Interviewer: The target is a Mutator family transposase from Micromonosporaceae, possibly a single domain of it: MDYQVSVTCEQLAELFMRVKGLADAHHGHPTGDHLKAIASEIYELVPSEWWASQPEPIDNRIRG

The starting binder is a nanobody: EVQLVESGGGLVQPGGSLTLSCAASGSTSDILLMAWYRQAPGKKRELVAGIYLSGKADYADSVKGRFTISRDNAKNSVYLQMNSLRAEDTAVYYCAVIKWESPRKLHWGQGTLVTVSS

A model of the two together, with the target as the first chain:
Amino acid sequence: MDYQVSVTCEQLAELFMRVKGLADAHHGHPTGDHLKAIASEIYELVPSEWWASQPEPIDNRIRG
Amino acid sequence: EVQLVESGGGLVQPGGSLTLSCAASGSTSDILLMAWYRQAPGKKRELVAGIYLSGKADYADSVKGRFTISRDNAKNSVYLQMNSLRAEDTAVYYCAVIKWESPRKLHWGQGTLVTVSS
């Protein structure tokens, strides 16, 4: 049986940002290091062209 | 802060080769992606190639098979080997990085000129 799903780069980027936020909240703890490694794996699933093509966020605030 | 210095640009004949280098210094321990962009006169800056920390690389269709991106993590450097150069490859080439940081920001070098001309 073929178990495949389609995801978008936006969906993976959102997941990356969620795991990155958790990693940053655990900065200095081993849990944070594990979360950073997971976030990096998600980041690399997206083609680098997609990351590089995204506009830079405005500096004063990203999201609450 | 990270500083990026490109080198290796110059004048070359069609069919020739060049190697571009970019050395990153300063705050380099948290780089997620290193990339080469280029901008030809009158055109928008475009991605040429990108390479992740793992060594996974992607290329623009226009350079696939002719260009190779690589990185040396010990030297915090990224390279672009350009073979079979064409007139349409003439551009200023820029090194860029994306770091683990908030807000996300592209960090740019100053650029190095590549001219492919008979």
């Amino acid at each position: 049986m073929d178990y495949q799903v389609s995801v978008t780069c936006e969906q993976l980027a959102e997941l990356f940002m969620r795991v990155k936020g958790l990693a940053d909240a655990h900065h200095g703890h081993p849990t944070g290091d594990h979360l950073k490694a997971i976030a990096s794996e998600i980041y690399e699933l997206v083609p680098s062209e997609w990351w590089a093509s995204q506009p830079e966020p405005i500096d004063n605030r990203i999201r609450g | 802060e990270v500083q990026l210095v490109e080198s290796g640009g110059g004048l070359v004949q069609p069919g020739g080769s060049l190697t571009l280098s970019c050395a990153a210094s300063g705050s380099t321990s948290d780089i997620l992606l290193m990339a080469w962009y280029r901008q030809a006169p009158g055109k928008k800056r475009e991605l040429v190639a990108g390479i992740y920390l793992s060594g996974k690389a992607d290329y623009a269709d226009s350079v696939k098979g002719r260009f190779t991106i690589s990185r040396d993590n010990a030297k915090n450097s990224v390279y672009l080997q350009m073979n079979s150069l064409r007139a349409e490859d003439t551009a200023v080439y820029y090194c860029a990085v994306i770091k683990w940081e908030s807000p996300r920001k592209l960090h740019w070098g100053q650029g190095t000129l590549v001219t492919v001309s008979s």

How does it sit on the target?

Designer: Every structure and binding outcome here is a computed prediction, not a measurement. Numbering is sequential along each chain, with no antibody scheme.

The nanobody covers a mostly helical surface. In CDR1, Leu32 rests on target Tyr43 and Leu33 on target Ser48. In CDR2, Tyr52 lies against target Tyr43, Glu44, Ser48 and Trp51, while binder Ser54, Lys56 and Asp58 add hydrogen bonds. In CDR3, Trp100 packs against target Lys20, Ala23, Lys36 and Ala39 and hydrogen-bonds to Asp24.

Interviewer: What is the net effect of Arg104Lys, in CDR3?

Designer: A large predicted gain in binding, so this variant becomes the parent sequence. The arginine hydrogen-bonds to the backbone of target Gln54 and Pro55, whereas the lysine lies against target Trp51. Binder Pro103 also settles onto target Phe16, Met17 and Lys20. Trading loop hydrogen bonds for nonpolar packing may explain the gain.

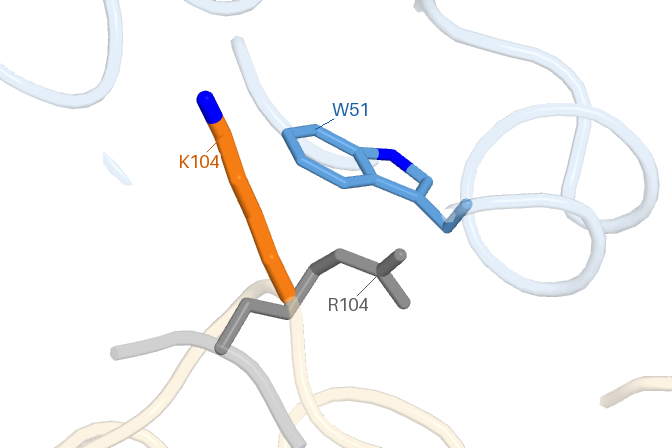
Arg104Lys beside target Trp51, with the old binder laid onto the new pose, the old side chain gray, the new one orange and the target blue. The close-ups each come from a single predicted structure, whose polar contacts are dashed; the description keeps to bonds found in a majority of the models.

Interviewer: Does Ser29Arg + Pro103Tyr + Leu106Ile give the target a stronger partner?

Designer: No, a weaker one is predicted. Position 29 has no lasting contact either way, and position 106 stays on target Ala52. Tyr103 adds packing on target Tyr43 and Trp51, but binder Leu33, Tyr37 and Leu47 lose theirs on target Ser48, Ala52 and Glu49. Gains on one side may cost the other, though no single substitution can be blamed.

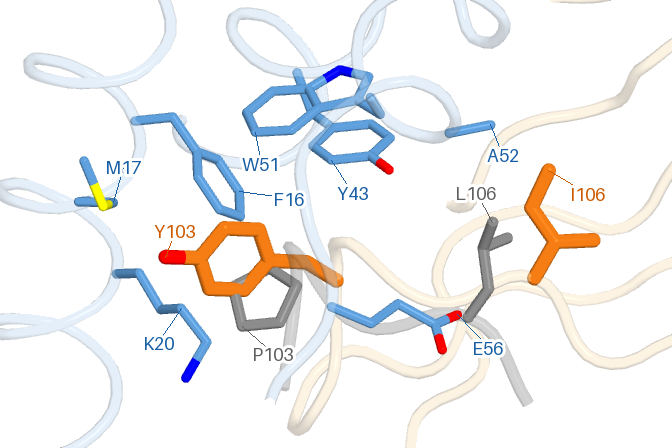
Pro103Tyr and Leu106Ile with target Phe16, Met17, Lys20, Tyr43, Trp51 and Ala52.

Interviewer: What happens when the binder carries Leu32Ile + Gly50Asn + Tyr52His?

Designer: Predicted binding deteriorates. Ile32 keeps target Tyr43, and Asn50 gains a hydrogen bond to target Ser48. His52, however, lacks the tyrosine's packing on target Ser48 and Trp51 and its bonds to the Val46 and Ser48 backbone, and the binder shifts. The smaller, more polar ring may fill this site poorly, but its effect is not isolated.

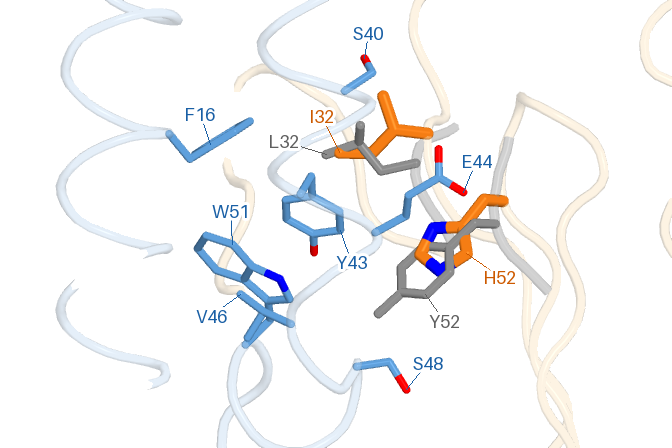
Tyr52His and Leu32Ile with target Tyr43, Glu44, Val46, Ser48 and Trp51.

Interviewer: Following Tyr52Met alone, how does the binder compare with the parent sequence?

Designer: It is predicted to bind comparably, and tyrosine stays. Methionine gives up the backbone hydrogen bonds and target Trp51 but still covers target Tyr43, Glu44 and Ser48, while binder Leu53 gains a backbone bond to Glu44. Bulky, uncharged packing seems to do much of this position's work.

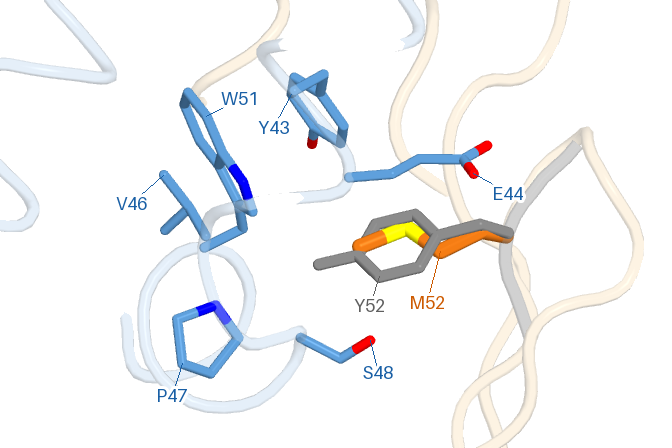
Tyr52Met among target Tyr43, Glu44, Ser48 and Trp51.

Interviewer: What is the net effect of Leu32Arg + Lys104Arg?

Designer: Essentially none is predicted, so neither is kept. Arg32 still rests on target Tyr43 and adds a hydrogen bond to Ser40. Arg104 now packs against target Trp51, unlike in the starting design, which suggests that this contact matters more than lysine itself.

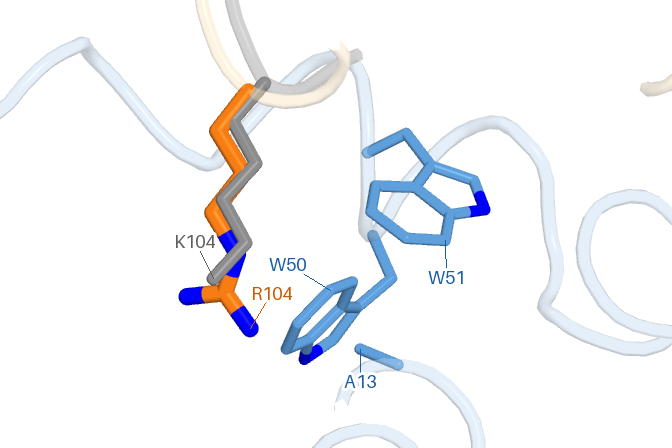
Lys104Arg with target Ala13, Trp50 and Trp51.

Interviewer: Does Leu32Tyr + Gly50Lys + Leu106Phe make a stronger partner?

Designer: No, a far weaker one is expected. The variant cannot be placed reliably, so its contacts are unknown. All three substitutions add bulk where the parent sequence meets or approaches target Tyr43, Ser48 and Ala52, so crowding is one possible cause.

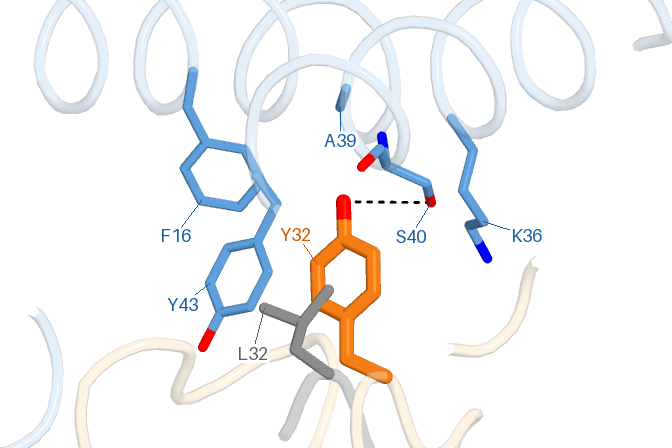
Leu32Tyr with target Phe16, Lys36, Ser40 and Tyr43.

Interviewer: What happens with Asp30Arg + Leu33Ile + Tyr52Asp?

Designer: Predicted binding deteriorates sharply, with no trustworthy pose to inspect. In the parent sequence, Asp30 forms a salt bridge with target Lys36, Leu33 touches target Ser48, and Tyr52 lies against target Glu44. Arg30 and Asp52 would each face a like charge, which suggests repulsion without establishing it.

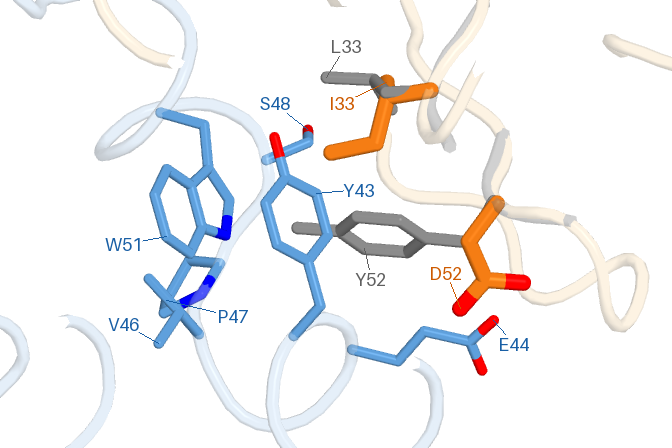
Tyr52Asp and Leu33Ile, laid onto the earlier design's pose, with target Tyr43, Glu44, Ser48 and Trp51.

Interviewer: How does Tyr52Lys compare with the parent sequence?

Designer: It is modelled to bind worse. Lysine hydrogen-bonds to the backbone of target Glu44 and Val46 but leaves the rings of Tyr43 and Trp51. Binder Pro103 also loses its bond to Tyr43, and binder Lys104 its packing on Trp51. Since methionine is tolerated, a charged tip probably suits this partly aromatic site poorly.

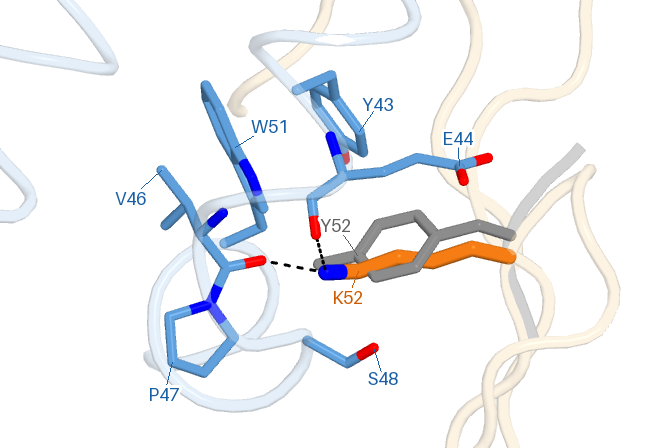
Tyr52Lys with target Tyr43, Glu44, Val46, Ser48 and Trp51.

Interviewer: What is the net effect of Lys104Trp?

Designer: A large loss in predicted binding. The tryptophan lies on target Gln54 and Pro57 instead of Trp51. Binder Trp100 and Pro103 both lose target Phe16, and Pro103 loses Met17 too. The big ring appears to pull CDR3 off its nonpolar patch.

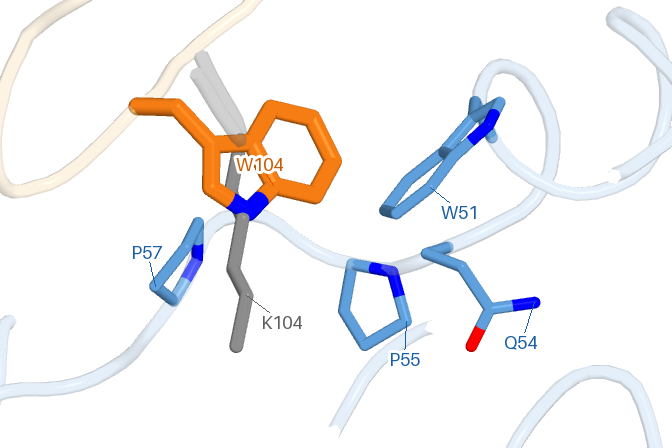
Lys104Trp with target Trp51, Gln54, Pro55 and Pro57, the old binder laid onto the new pose.

Interviewer: Does Leu32Gly + Ser54Ile give a stronger partner?

Designer: No, the prediction is a much weaker one, and its placement is uncertain. Glycine has no side chain to lay on target Tyr43, and isoleucine lacks the hydroxyl that binder Ser54 offers target Glu44. Either loss could matter.

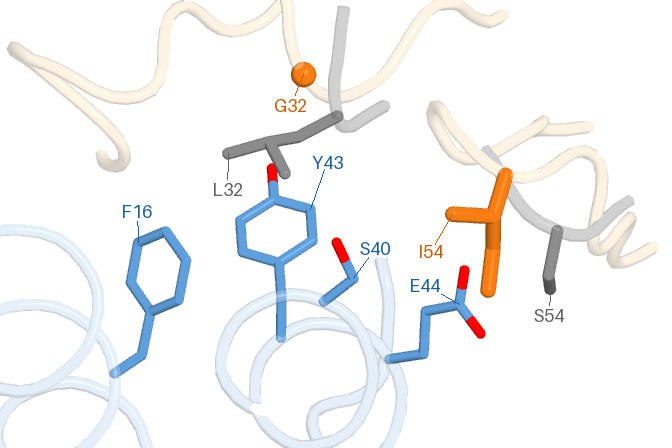
Ser54Ile and Leu32Gly with target Phe16, Ser40, Tyr43 and Glu44.

Interviewer: What happens when CDR3 carries Ile98Gln + Trp100Asp + Lys104Ser?

Designer: Binding is expected to fall steeply. Gln98 hydrogen-bonds to target Tyr43, Asp100 forms a salt bridge with target Lys20, and Ser104 bonds to the backbone of target Pro55. But most of Trp100's broad packing disappears, and binder positions 52, 98 and 104 all leave target Trp51. The new polar contacts apparently cannot replace so much nonpolar surface.

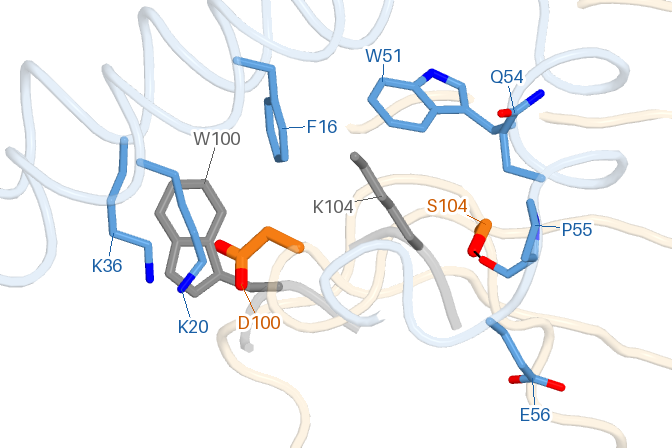
Trp100Asp and Lys104Ser with target Phe16, Lys20, Lys36, Trp51, Gln54 and Pro55.

Interviewer: Following Leu32Met + Ser102Asp, how does the binder compare?

Designer: It is predicted to bind better and becomes the parent sequence. Flexible Met32 keeps target Tyr43 and also reaches Phe16, while binder Tyr52 regains a hydrogen bond to target Trp51. Position 102 has no stable contact before or after. Methionine's reach is the visible explanation, but a contribution from Asp102 cannot be excluded.

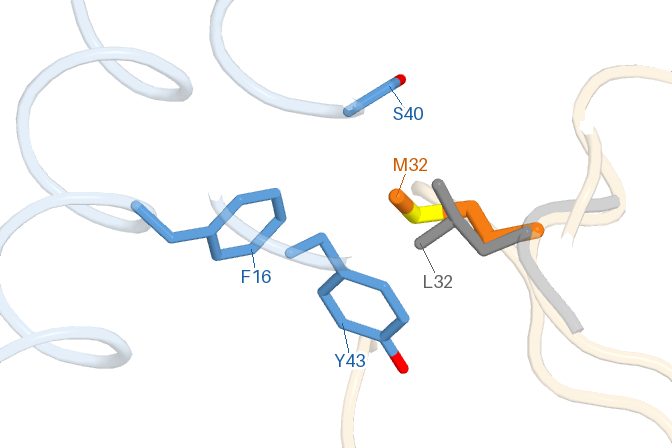
Leu32Met with target Phe16, Ser40 and Tyr43.

Interviewer: What is the net effect of Leu53Lys + Leu106Asn?

Designer: No net change is predicted, and the parent sequence stands. Position 53 loses its backbone bond to target Glu44, and position 106 swaps packing on target Ala52 for a hydrogen bond to Glu56. These and the changes elsewhere may roughly cancel.

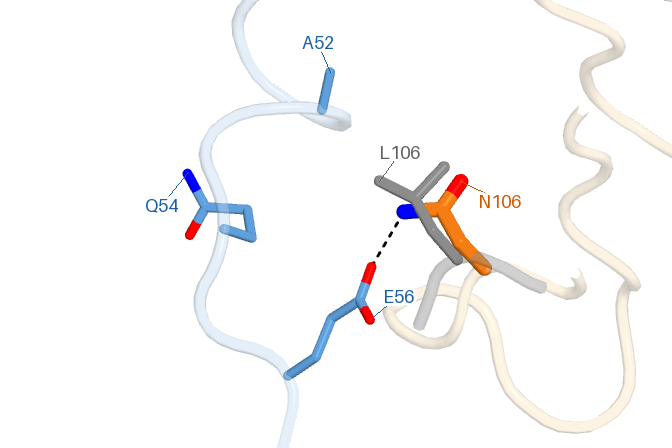
Leu106Asn with target Ala52, Gln54 and Glu56.

Interviewer: Does Leu33Phe make a stronger partner?

Designer: No, a far weaker one is predicted. Phenylalanine still touches target Ser48, but binder Tyr52 loses both its packing and its hydrogen bond with target Trp51, and binder Leu53 loses its bond to target Glu44. The larger ring probably disturbs the neighbouring CDR2.

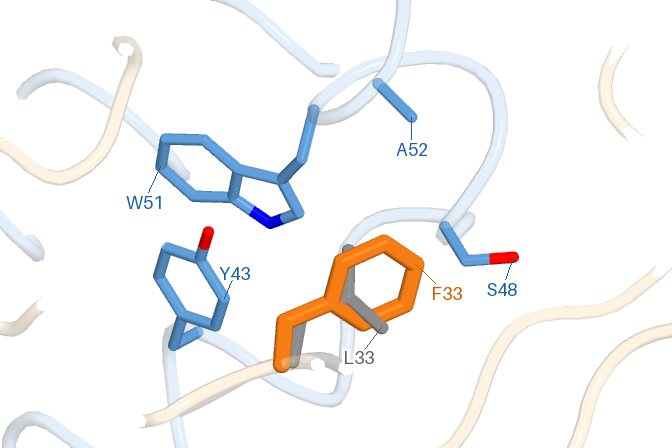
Leu33Phe with target Tyr43, Ser48, Trp51 and Ala52.

Interviewer: What happens with Ile98Asn?

Designer: Predicted binding stays about level, leaving the parent sequence unchanged. Isoleucine packs against target Trp51, whereas asparagine only grazes it and Tyr43. Binder Leu33 picks up contact with Trp51, perhaps offsetting this and other losses, including the salt bridge from binder Asp30 to target Lys36.

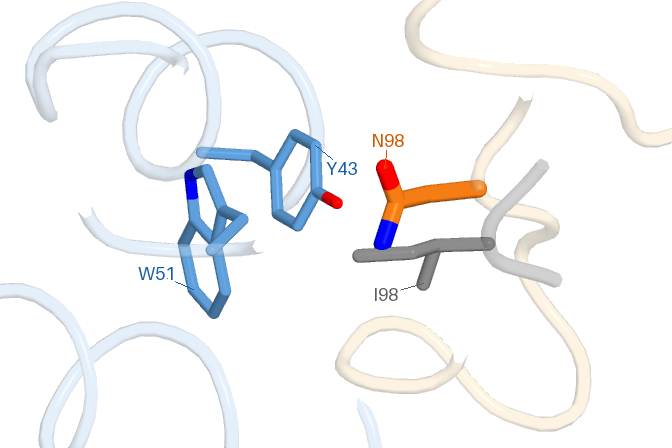
Ile98Asn with target Tyr43 and Trp51.

Interviewer: How does Lys104Gln compare with the parent sequence?

Designer: It is expected to bind comparably, so lysine stays. Lysine here touches target Trp50 and Trp51, and glutamine keeps Trp51. A positive charge therefore seems dispensable if a long, slender side chain still lies on that ring.

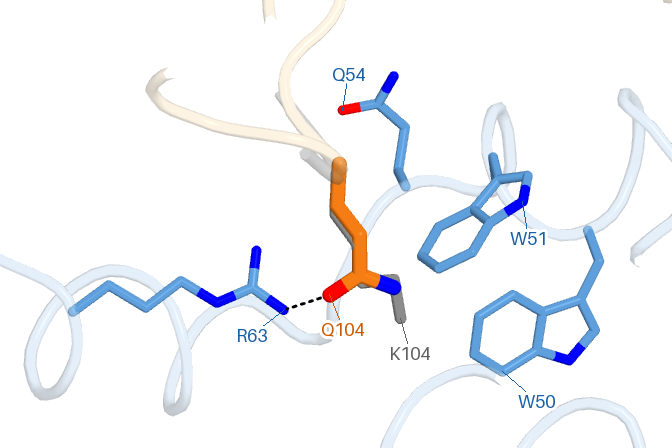
Lys104Gln with target Trp50, Trp51, Gln54 and Arg63.

Interviewer: What is the net effect of Leu53Lys + Ile98Asn + Leu106Asn?

Designer: A gain in predicted binding, and all three are carried forward, although the pair and the single substitution are each neutral separately. Lys53 only brushes target Glu44, and Asn98 target Tyr43 and Trp51. Asn106 now stays on target Ala52, and binder Leu33 gains Trp51, while binder Tyr37 loses its bond to the Ala52 backbone. These contacts do not clearly explain the improvement.

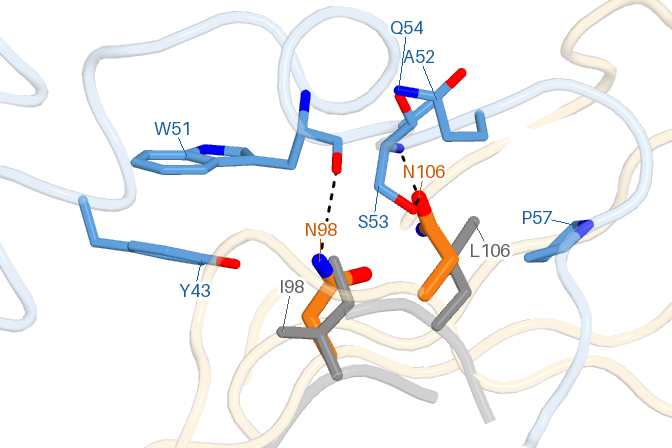
Leu106Asn and Ile98Asn with target Tyr43, Trp51, Ala52 and Gln54.

Interviewer: Which design comes out best overall?

Designer: The one carrying Leu32Met + Leu53Lys + Ile98Asn + Ser102Asp + Arg104Lys + Leu106Asn: EVQLVESGGGLVQPGGSLTLSCAASGSTSDIMLMAWYRQAPGKKRELVAGIYKSGKADYADSVKGRFTISRDNAKNSVYLQMNSLRAEDTAVYYCAVNKWEDPKKNHWGQGTLVTVSS

It is predicted to bind far better than the starting design, with moderate confidence in the modelled interface.

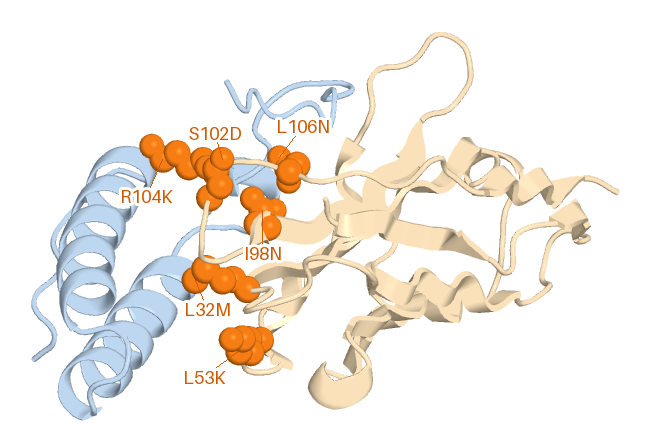
The whole final complex, with the target pale blue, the binder pale orange and side chains that differ from the start as orange spheres.

Interviewer: What does this target want from a binder?

Designer: The predictions favor well-fitted packing on target Phe16, Tyr43 and Trp51. On the binder, that means a slender side chain at 104, such as lysine or glutamine, and a large, uncharged one at 52, such as tyrosine or methionine. The best design also has Met32 spanning two target rings, Leu33 beside target Trp51, and Trp100 and Pro103 covering the area around target Phe16 and Lys20. Around that core, binder Asp30 pairs with target Lys36, Ser54 and Lys56 bond to target Glu44, and Asp58 bonds to target Ser48, though none of these polar residues is varied alone. Binder positions 53, 98 and 106 accept polar side chains and do best when changed together.

The predictions disfavor bulky rings at 33 or 104 and lysine at 52. Less certainly, because the evidence comes from combined substitutions, they also disfavor enlarging Gly50, removing the side chain at 32, or trading the broad packing of Tyr52 or Trp100 for a small polar residue.